Client: The site is a mostly helical surface where lysines and polar side chains surround a few methionines and leucines. How can a nanobody cover the greasy parts while satisfying the charges and hydrogen-bonding groups beside them? The target is small ribosomal subunit protein bS16 from Legionella pneumophila subsp. pneumophila.

Target sequence: MVVIRLSRAGAKKRPFYHMVVTDSRKRRDGNYIERIGYFNPVARGQEVKLHIDMDKMTHWQKVGAQLSDRVSALLKEHSKKSETAA

Starting nanobody: EVQLVESGGGLVQPGGSLRLSCAASRFSIRYFIMYWVRQAPGKGLEWVSEISHNGGDPKYPDSVKGRFTISRDNAKNTLYLQMNSLRPEDTAVYYCAAGINRLSGSGGGSFHYRGQGTLVTVSS

This is the structural model for those sequences.
Amino acid sequence: MVVIRLSRAGAKKRPFYHMVVTDSRKRRDGNYIERIGYFNPVARGQEVKLHIDMDKMTHWQKVGAQLSDRVSALLKEHSKKSETAA
Amino acid sequence: EVQLVESGGGLVQPGGSLRLSCAASRFSIRYFIMYWVRQAPGKGLEWVSEISHNGGDPKYPDSVKGRFTISRDNAKNTLYLQMNSLRPEDTAVYYCAAGINRLSGSGGGSFHYRGQGTLVTVSS
């Protein structure tokens, strides 16, 4: 099963996540099919907190990829901020 | 309070056309797969259309294929359904809905948000 999830990549005191496409059956931590974005929970100032290549996300969902619960919650929350920023 | 508000319903004769709109507020539809679903009186919820995040890959059940067209305008945060060649069996309350994962061919799937609906009546 193909899943879009967050993969921890930062240092212990500096969390950073890649948003990655994985196969949940063949999983070893750190192995993924493709990176489609990132999430920086400690972003400050001009740093981008969340970036997603939506064309890639659309492609993978067309072929059956599911979003993990954590990615789903992140998108829901981010969608509210994007509306208010406009 | 996130909202989806449908509009454009009404009474129309068989063979007629209507265009439904769904305005989203307090969230951006850009990150969601968008849907139209409907519920005829005394019946369950029926999936009517699905459209991907960027407006690509619209999908329809055979009951409306060729007659209905879904579209979205992410800049205006609005979803549309153009309904042509309407039939009495299209009479229903039509709902706009947003989902994170795809929901094809299901009549009642799980949505993150759904509106209150707009009534479409097709009658002579």
């Amino acid at each position: 099963m193909v899943v879009i999830r967050l993969s921890r990549a930062g240092a212990k005191k500096r969390p950073f996540y890649h948003m990655v496409v994985t196969d949940s059956r063949k999983r070893r931590d750190g192995n993924y099919i493709e990176r489609i974005g990132y999430f920086n929970p400690v972003a400050r100032g001009q740093e981008v907190k969340l970036h997603i290549d939506m064309d890639k996300m659309t492609h993978w969902q067309k072929v059956g990829a599911q979003l993990s619960d954590r990615v789903s919650a992140l998108l829901k929350e981010h969608s509210k901020k994007s509306e208010t920023a406009a | 309070e996130v909202q989806l508000v449908e509009s454009g319903g009404g009474l129309v004769q068989p063979g007629g056309s209507l265009r439904l709109s769904c305005a989203a507020s307090r969230f951006s539809i850009r990150y969601f797969i968008m849907y139209w679903v409907r519920q005829a009186p005394g019946k369950g919820l029926e999936w009517v259309s699905e459209i991907s995040h960027n407006g690509g890959d619209p999908k329809y059940p055979d009951s409306v294929k060729g007659r209905f067209t879904i579209s979205r305008d992410n800049a205006k945060n609005t979803l549309y359904l153009q309904m042509n060649s309407l039939r009495p069996e299209d009479t229903a309350v039509y709902y706009c809905a947003a989902g994170i994962n795809r929901l094809s061919g299901s009549g009642g799937g799980s949505f993150h948000y759904r509106g209150q609906g707009t009534l479409v009546t097709v009658s002579s």

Consultant: All structures here, and all verdicts on whether binding strengthens, weakens or holds steady, are computed rather than measured. Each candidate is compared with the reference, the best design so far. Numbering runs sequentially along each chain, without an antibody scheme.

Client: What does H53->F in the binder's CDR2 do?

Consultant: Predicted affinity falls sharply. Histidine rests against target M54 and hydrogen-bonds to target T58 and Q61. Phenylalanine keeps a ring but cannot form those bonds, which may be why this candidate has no reliable binding pose.

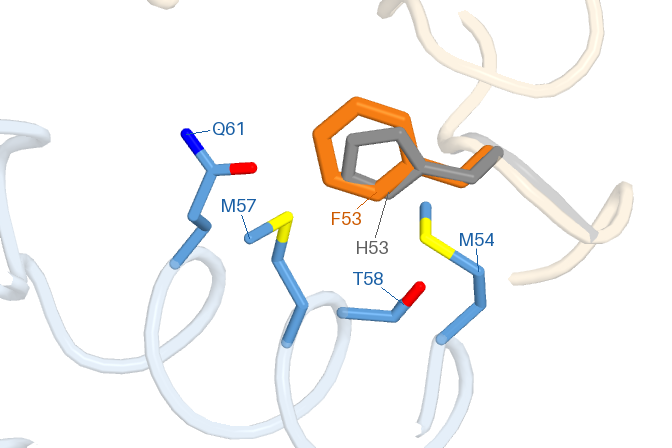
H53->F overlaid on the reference pose near target M54, M57, T58 and Q61, with the old side chain gray, the new one orange and target residues blue. Dashes in these pictures mark polar contacts in a single prediction; some don't hold up in repeat predictions, and the text doesn't count them.

Client: And R102->D in CDR3?

Consultant: It is predicted to bind far worse. Arginine lies against target K62 and hydrogen-bonds to its backbone. The candidate's placement is uncertain, but aspartate plausibly lacks the reach and hydrogen-bond donors needed here.

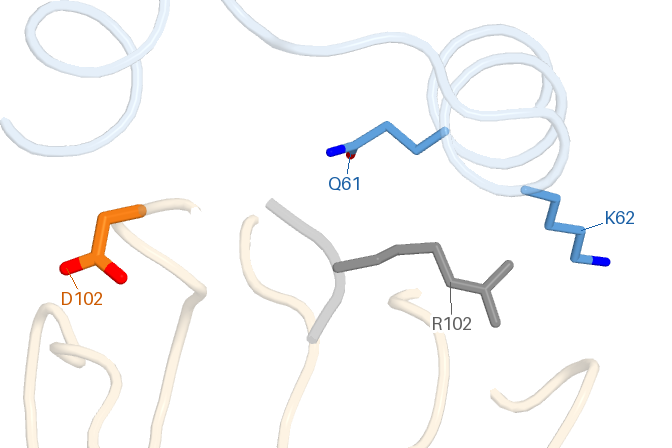
R102->D on the reference pose, beside target Q61 and K62.

Client: What about its neighbour, N101->V?

Consultant: Predicted affinity rises, and this becomes the reference. Asparagine touches target Q66 and bonds to the backbone of target L67, which valine only grazes. Elsewhere, binder Y31, F32 and I33 gain packing against target S82, L75 and T58 respectively, while hydrogen bonds to target Q61 and binder D57's packing on target K62 are lost. The benefit may come from this redistribution more than from valine itself.

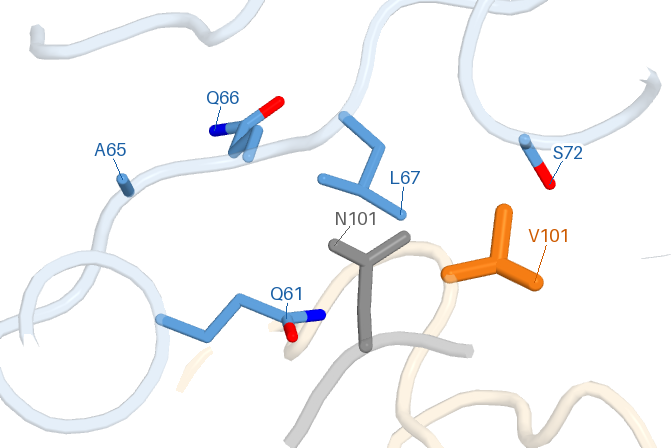
N101->V among target Q61, A65, Q66, L67 and S72.

Client: How does P58->T in CDR2 fare?

Consultant: Predicted affinity is much lower. Proline has no consistent target contact and the candidate has no dependable pose, so contacts do not explain this. Proline's rigidity may help shape the loop.

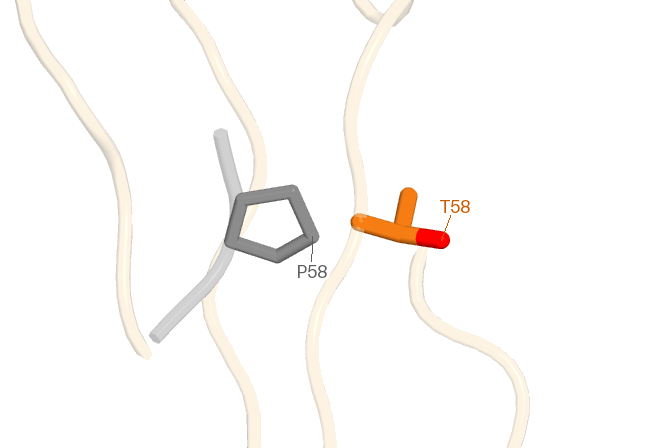
P58->T, with no target residue close enough to draw.

Client: What happens with N54->G in the same loop?

Consultant: The replacement is expected to reduce affinity greatly. Asparagine only brushes target D55, which seems too little to explain why the pose becomes uncertain. Glycine might make the loop too flexible.

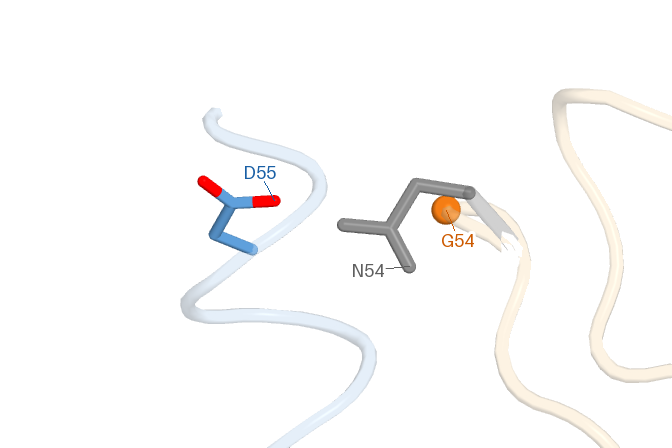
N54->G on the reference pose, near target D55.

Client: And G56->S, also in CDR2?

Consultant: Predicted affinity is about unchanged, and the reference stays. Glycine is at the edge of contact with target K62, and serine finds no steady partner, so little seems gained or lost.

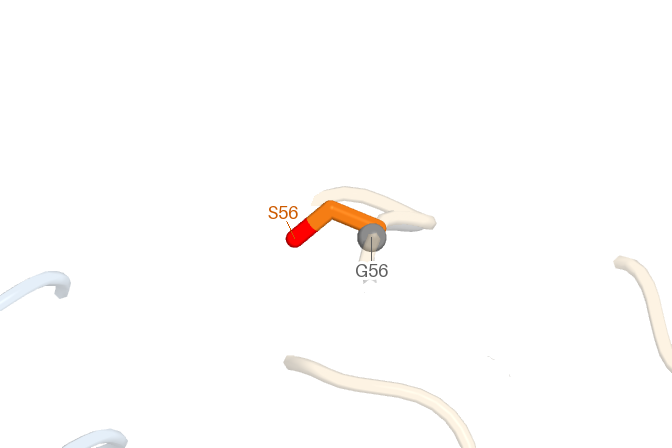
G56->S, with no target residue within drawing range.

Client: What does H53->Y do?

Consultant: This candidate is predicted to bind much worse. In this reference, histidine nestles against target M54, D55 and T58, hydrogen-bonding to the latter two. Tyrosine gives no trustworthy pose, perhaps because its larger ring puts the polar group too far out.

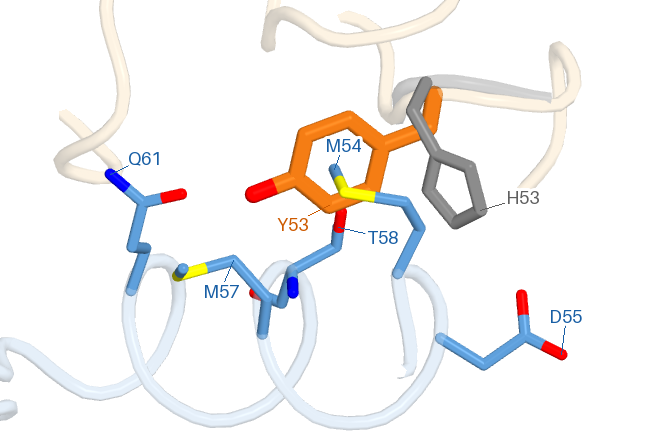
H53->Y on the reference pose, with target M54, D55, M57, T58 and Q61.

Client: How about Y31->S in CDR1?

Consultant: Predicted affinity decreases steeply. Tyrosine spans target M54, H78, S79 and S82 and hydrogen-bonds to that last serine. The replacement leaves the pose unresolved, probably because so small a side chain cannot cover this patch.

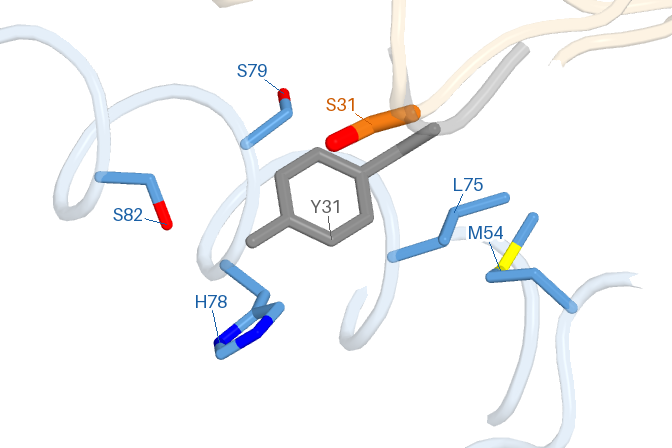
Y31->S on the reference pose, facing target M54, L75, H78, S79 and S82.

Client: And I33->K in that loop?

Consultant: Predicted affinity is far lower. Isoleucine sits against target T58, Q61 and K62. The candidate cannot be placed reliably, but a positive charge so near the target's lysine is a likely liability.

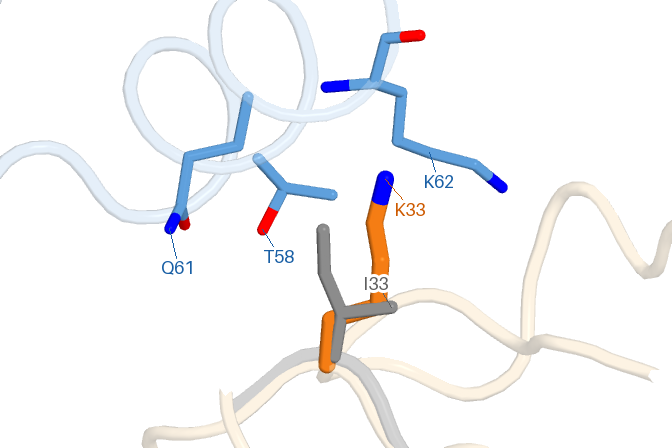
I33->K on the reference pose, beside target T58, Q61 and K62.

Client: What comes of D57->Q in CDR2?

Consultant: Predicted affinity falls a long way. Aspartate makes a salt bridge and a backbone hydrogen bond with target K62. Neutral glutamine cannot keep the charge pairing, which may explain the lack of a convincing pose.

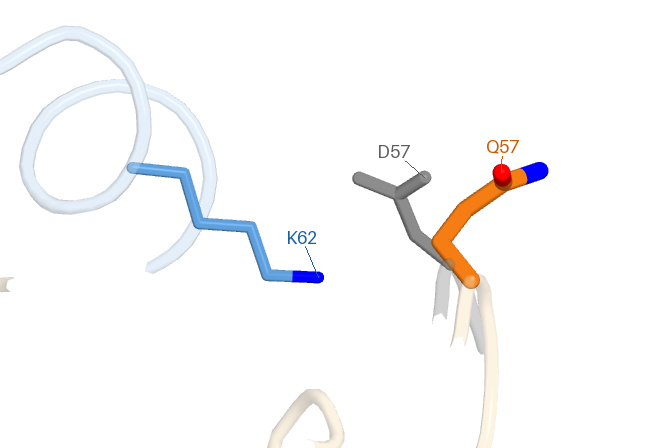
D57->Q near target K62.

Client: What about S52->W in CDR2?

Consultant: It is predicted to bind far worse. Serine hydrogen-bonds to target K62, whereas the candidate has no clear docking arrangement. Tryptophan removes the hydroxyl and probably crowds the spot.

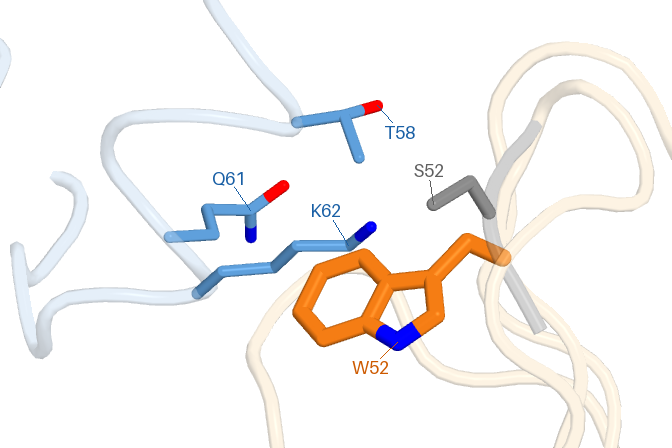
S52->W with target T58, Q61 and K62.

Client: And S28->Q in CDR1?

Consultant: Predicted affinity decreases. Serine's backbone hydrogen-bonds to the backbone of target S79, while glutamine instead leans on target S82. That packing seems a poor exchange for a bond holding the main chains together.

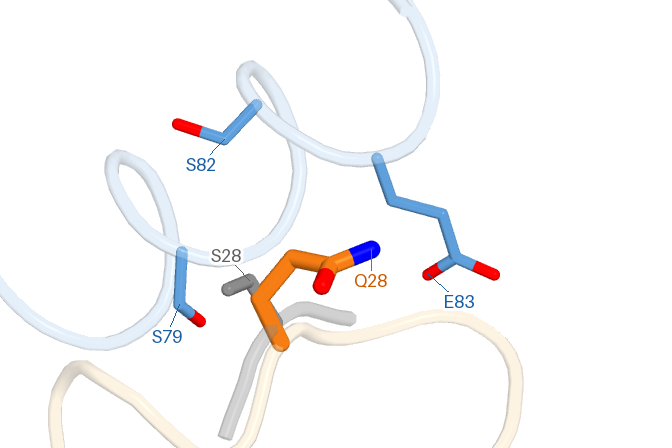
S28->Q near target S79, S82 and E83.

Client: How does F27->W, next door, turn out?

Consultant: It is expected to reduce affinity severely. Phenylalanine lies against target S79 and K80. Tryptophan is also aromatic but yields no reliable pose, suggesting that ring size or shape matters.

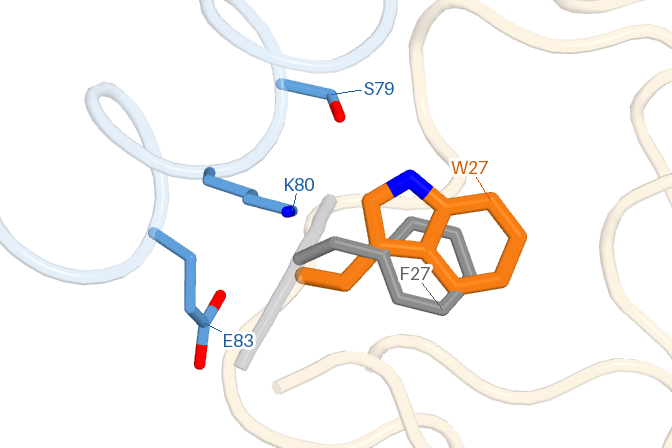
F27->W on the reference pose, beside target S79, K80 and E83.

Client: What does R102->S do in CDR3?

Consultant: Predicted affinity is much lower, and the pose becomes uncertain. Arginine only skims target Q66 in this reference, so its contacts do not account for so large a loss.

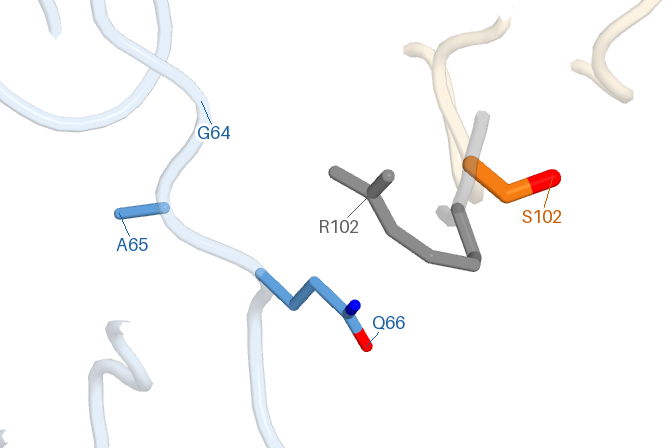
R102->S on the reference pose, near target G64, A65 and Q66.

Client: And R102->T?

Consultant: This too is predicted to bind far worse, with no dependable pose replacing arginine's faint contact with target Q66. Aspartate, serine and threonine all lack arginine's length and positive charge, so either property could matter.

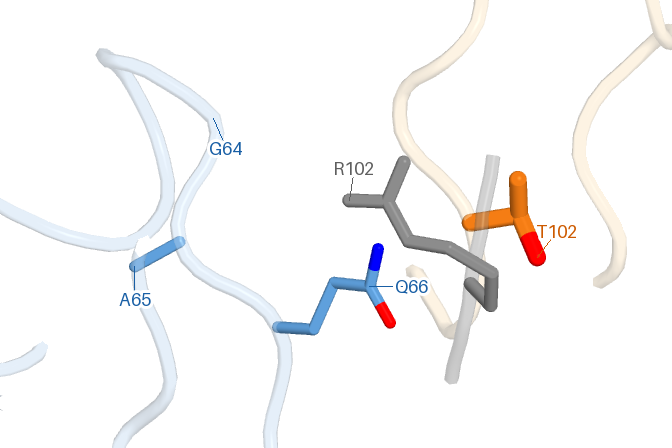
R102->T on the reference pose, near target G64, A65 and Q66.

Client: What about S52->R in CDR2?

Consultant: Predicted affinity falls heavily. Serine's hydrogen bond to target K62 gives way to an uncertain pose. Arginine may repel that lysine, though excess bulk and the missing hydroxyl would explain both this and the tryptophan result.

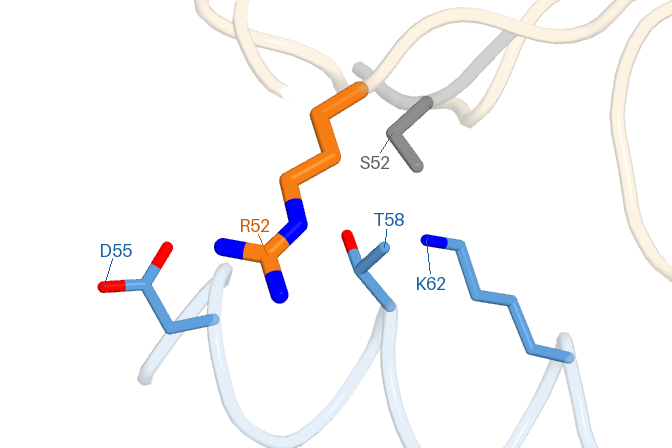
S52->R with target D55, T58 and K62.

Client: How does H112->D in CDR3 fare?

Consultant: It is expected to enhance affinity and becomes the reference, retaining binder V101. Histidine hydrogen-bonds to target S72 and touches target K76. Aspartate keeps the lysine contact and adds a salt bridge to it, a likely source of the gain. The pose also shifts: binder H53 and N54 gain hydrogen bonds to target Q61 and D55 respectively, binder Y31 trades target S82 for target I52, and binder F32 leaves target L75.

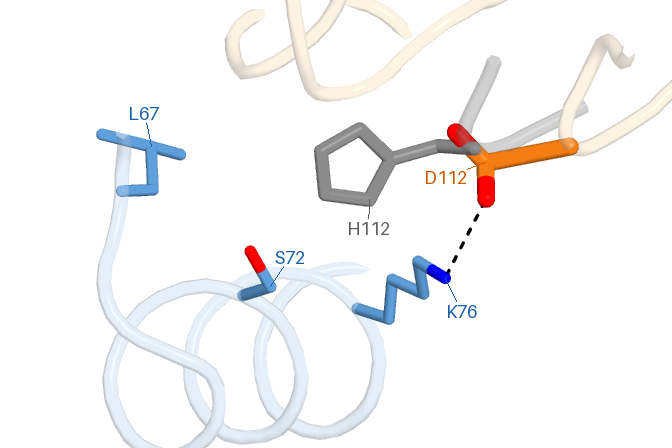
H112->D with target L67, S72 and K76.

Client: What does H53->Y do in this setting?

Consultant: Predicted affinity is lower, so histidine stays. Tyrosine extends the packing from target M54 to M57, T58 and Q61 and keeps the Q61 hydrogen bond, but loses the one to T58. Binder I100 gains contact with target S72, while binder F27 loses target S79. Broader packing apparently cannot replace histidine's compact polar fit.

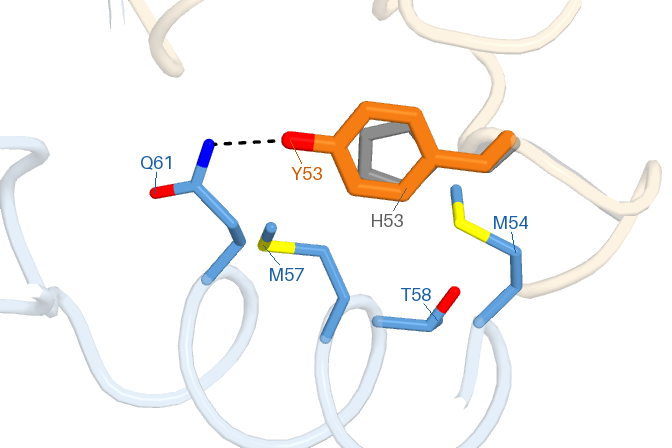
H53->Y among target M54, M57, T58 and Q61.

Client: And V101->N in CDR3?

Consultant: Predicted affinity increases, making this the reference. Valine simply rests on target L67. Asparagine contacts target Q66 and L67 and hydrogen-bonds to the L67 backbone and target S72. Binder I33 and I100 also gain packing on target Q61 and S72 respectively. The preference has reversed since binder D112 came in, possibly because the shifted pose lets asparagine make the S72 bond that it lacks in the starting design.

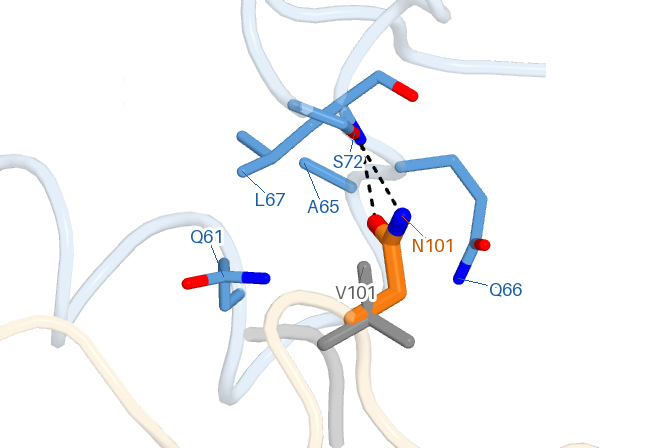
V101->N among target Q61, A65, Q66, L67 and S72.

Client: Which design ranks highest overall?

Consultant: That candidate does, with this sequence: EVQLVESGGGLVQPGGSLRLSCAASRFSIRYFIMYWVRQAPGKGLEWVSEISHNGGDPKYPDSVKGRFTISRDNAKNTLYLQMNSLRPEDTAVYYCAAGINRLSGSGGGSFDYRGQGTLVTVSS

With binder N101 restored, it differs from the start only by H112->D, and it is predicted to bind far better. Confidence in its modelled interface is moderate.

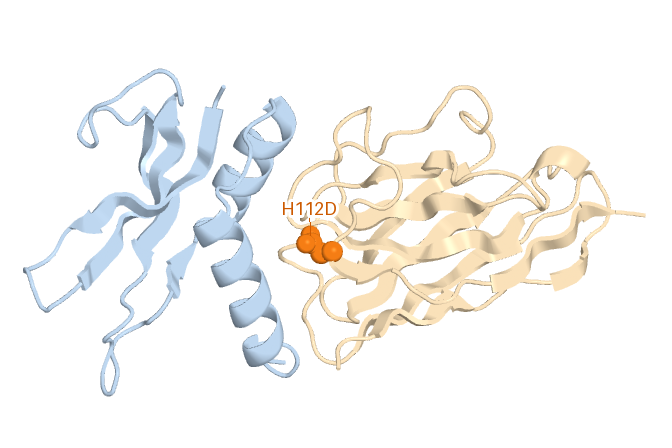
The whole final complex, with the target pale blue, the binder pale orange and the side chain that differs from the start as orange spheres.

Client: So what does this target want from a binder?

Consultant: The predictions favor acidic partners for its lysines, with binder D112 at target K76 and binder D57 near target K62. They favor aromatic cover from binder F27 and Y31 across target M54, H78, S79 and K80, alongside binder S28's backbone bond. They also favor compact hydrogen-bonding groups: binder H53 for target T58 and Q61 and, when binder D112 is present, binder N101 for the target's L67 backbone and S72.

Elsewhere in the binder, they favor keeping a small S52, a nonpolar I33 and a long, positive R102, as well as N54 and P58, whose value the contacts do not explain. They disfavor larger rings at binder positions 27 and 53, bulk at 52, a small side chain at 31, and new positive charge next to target K62.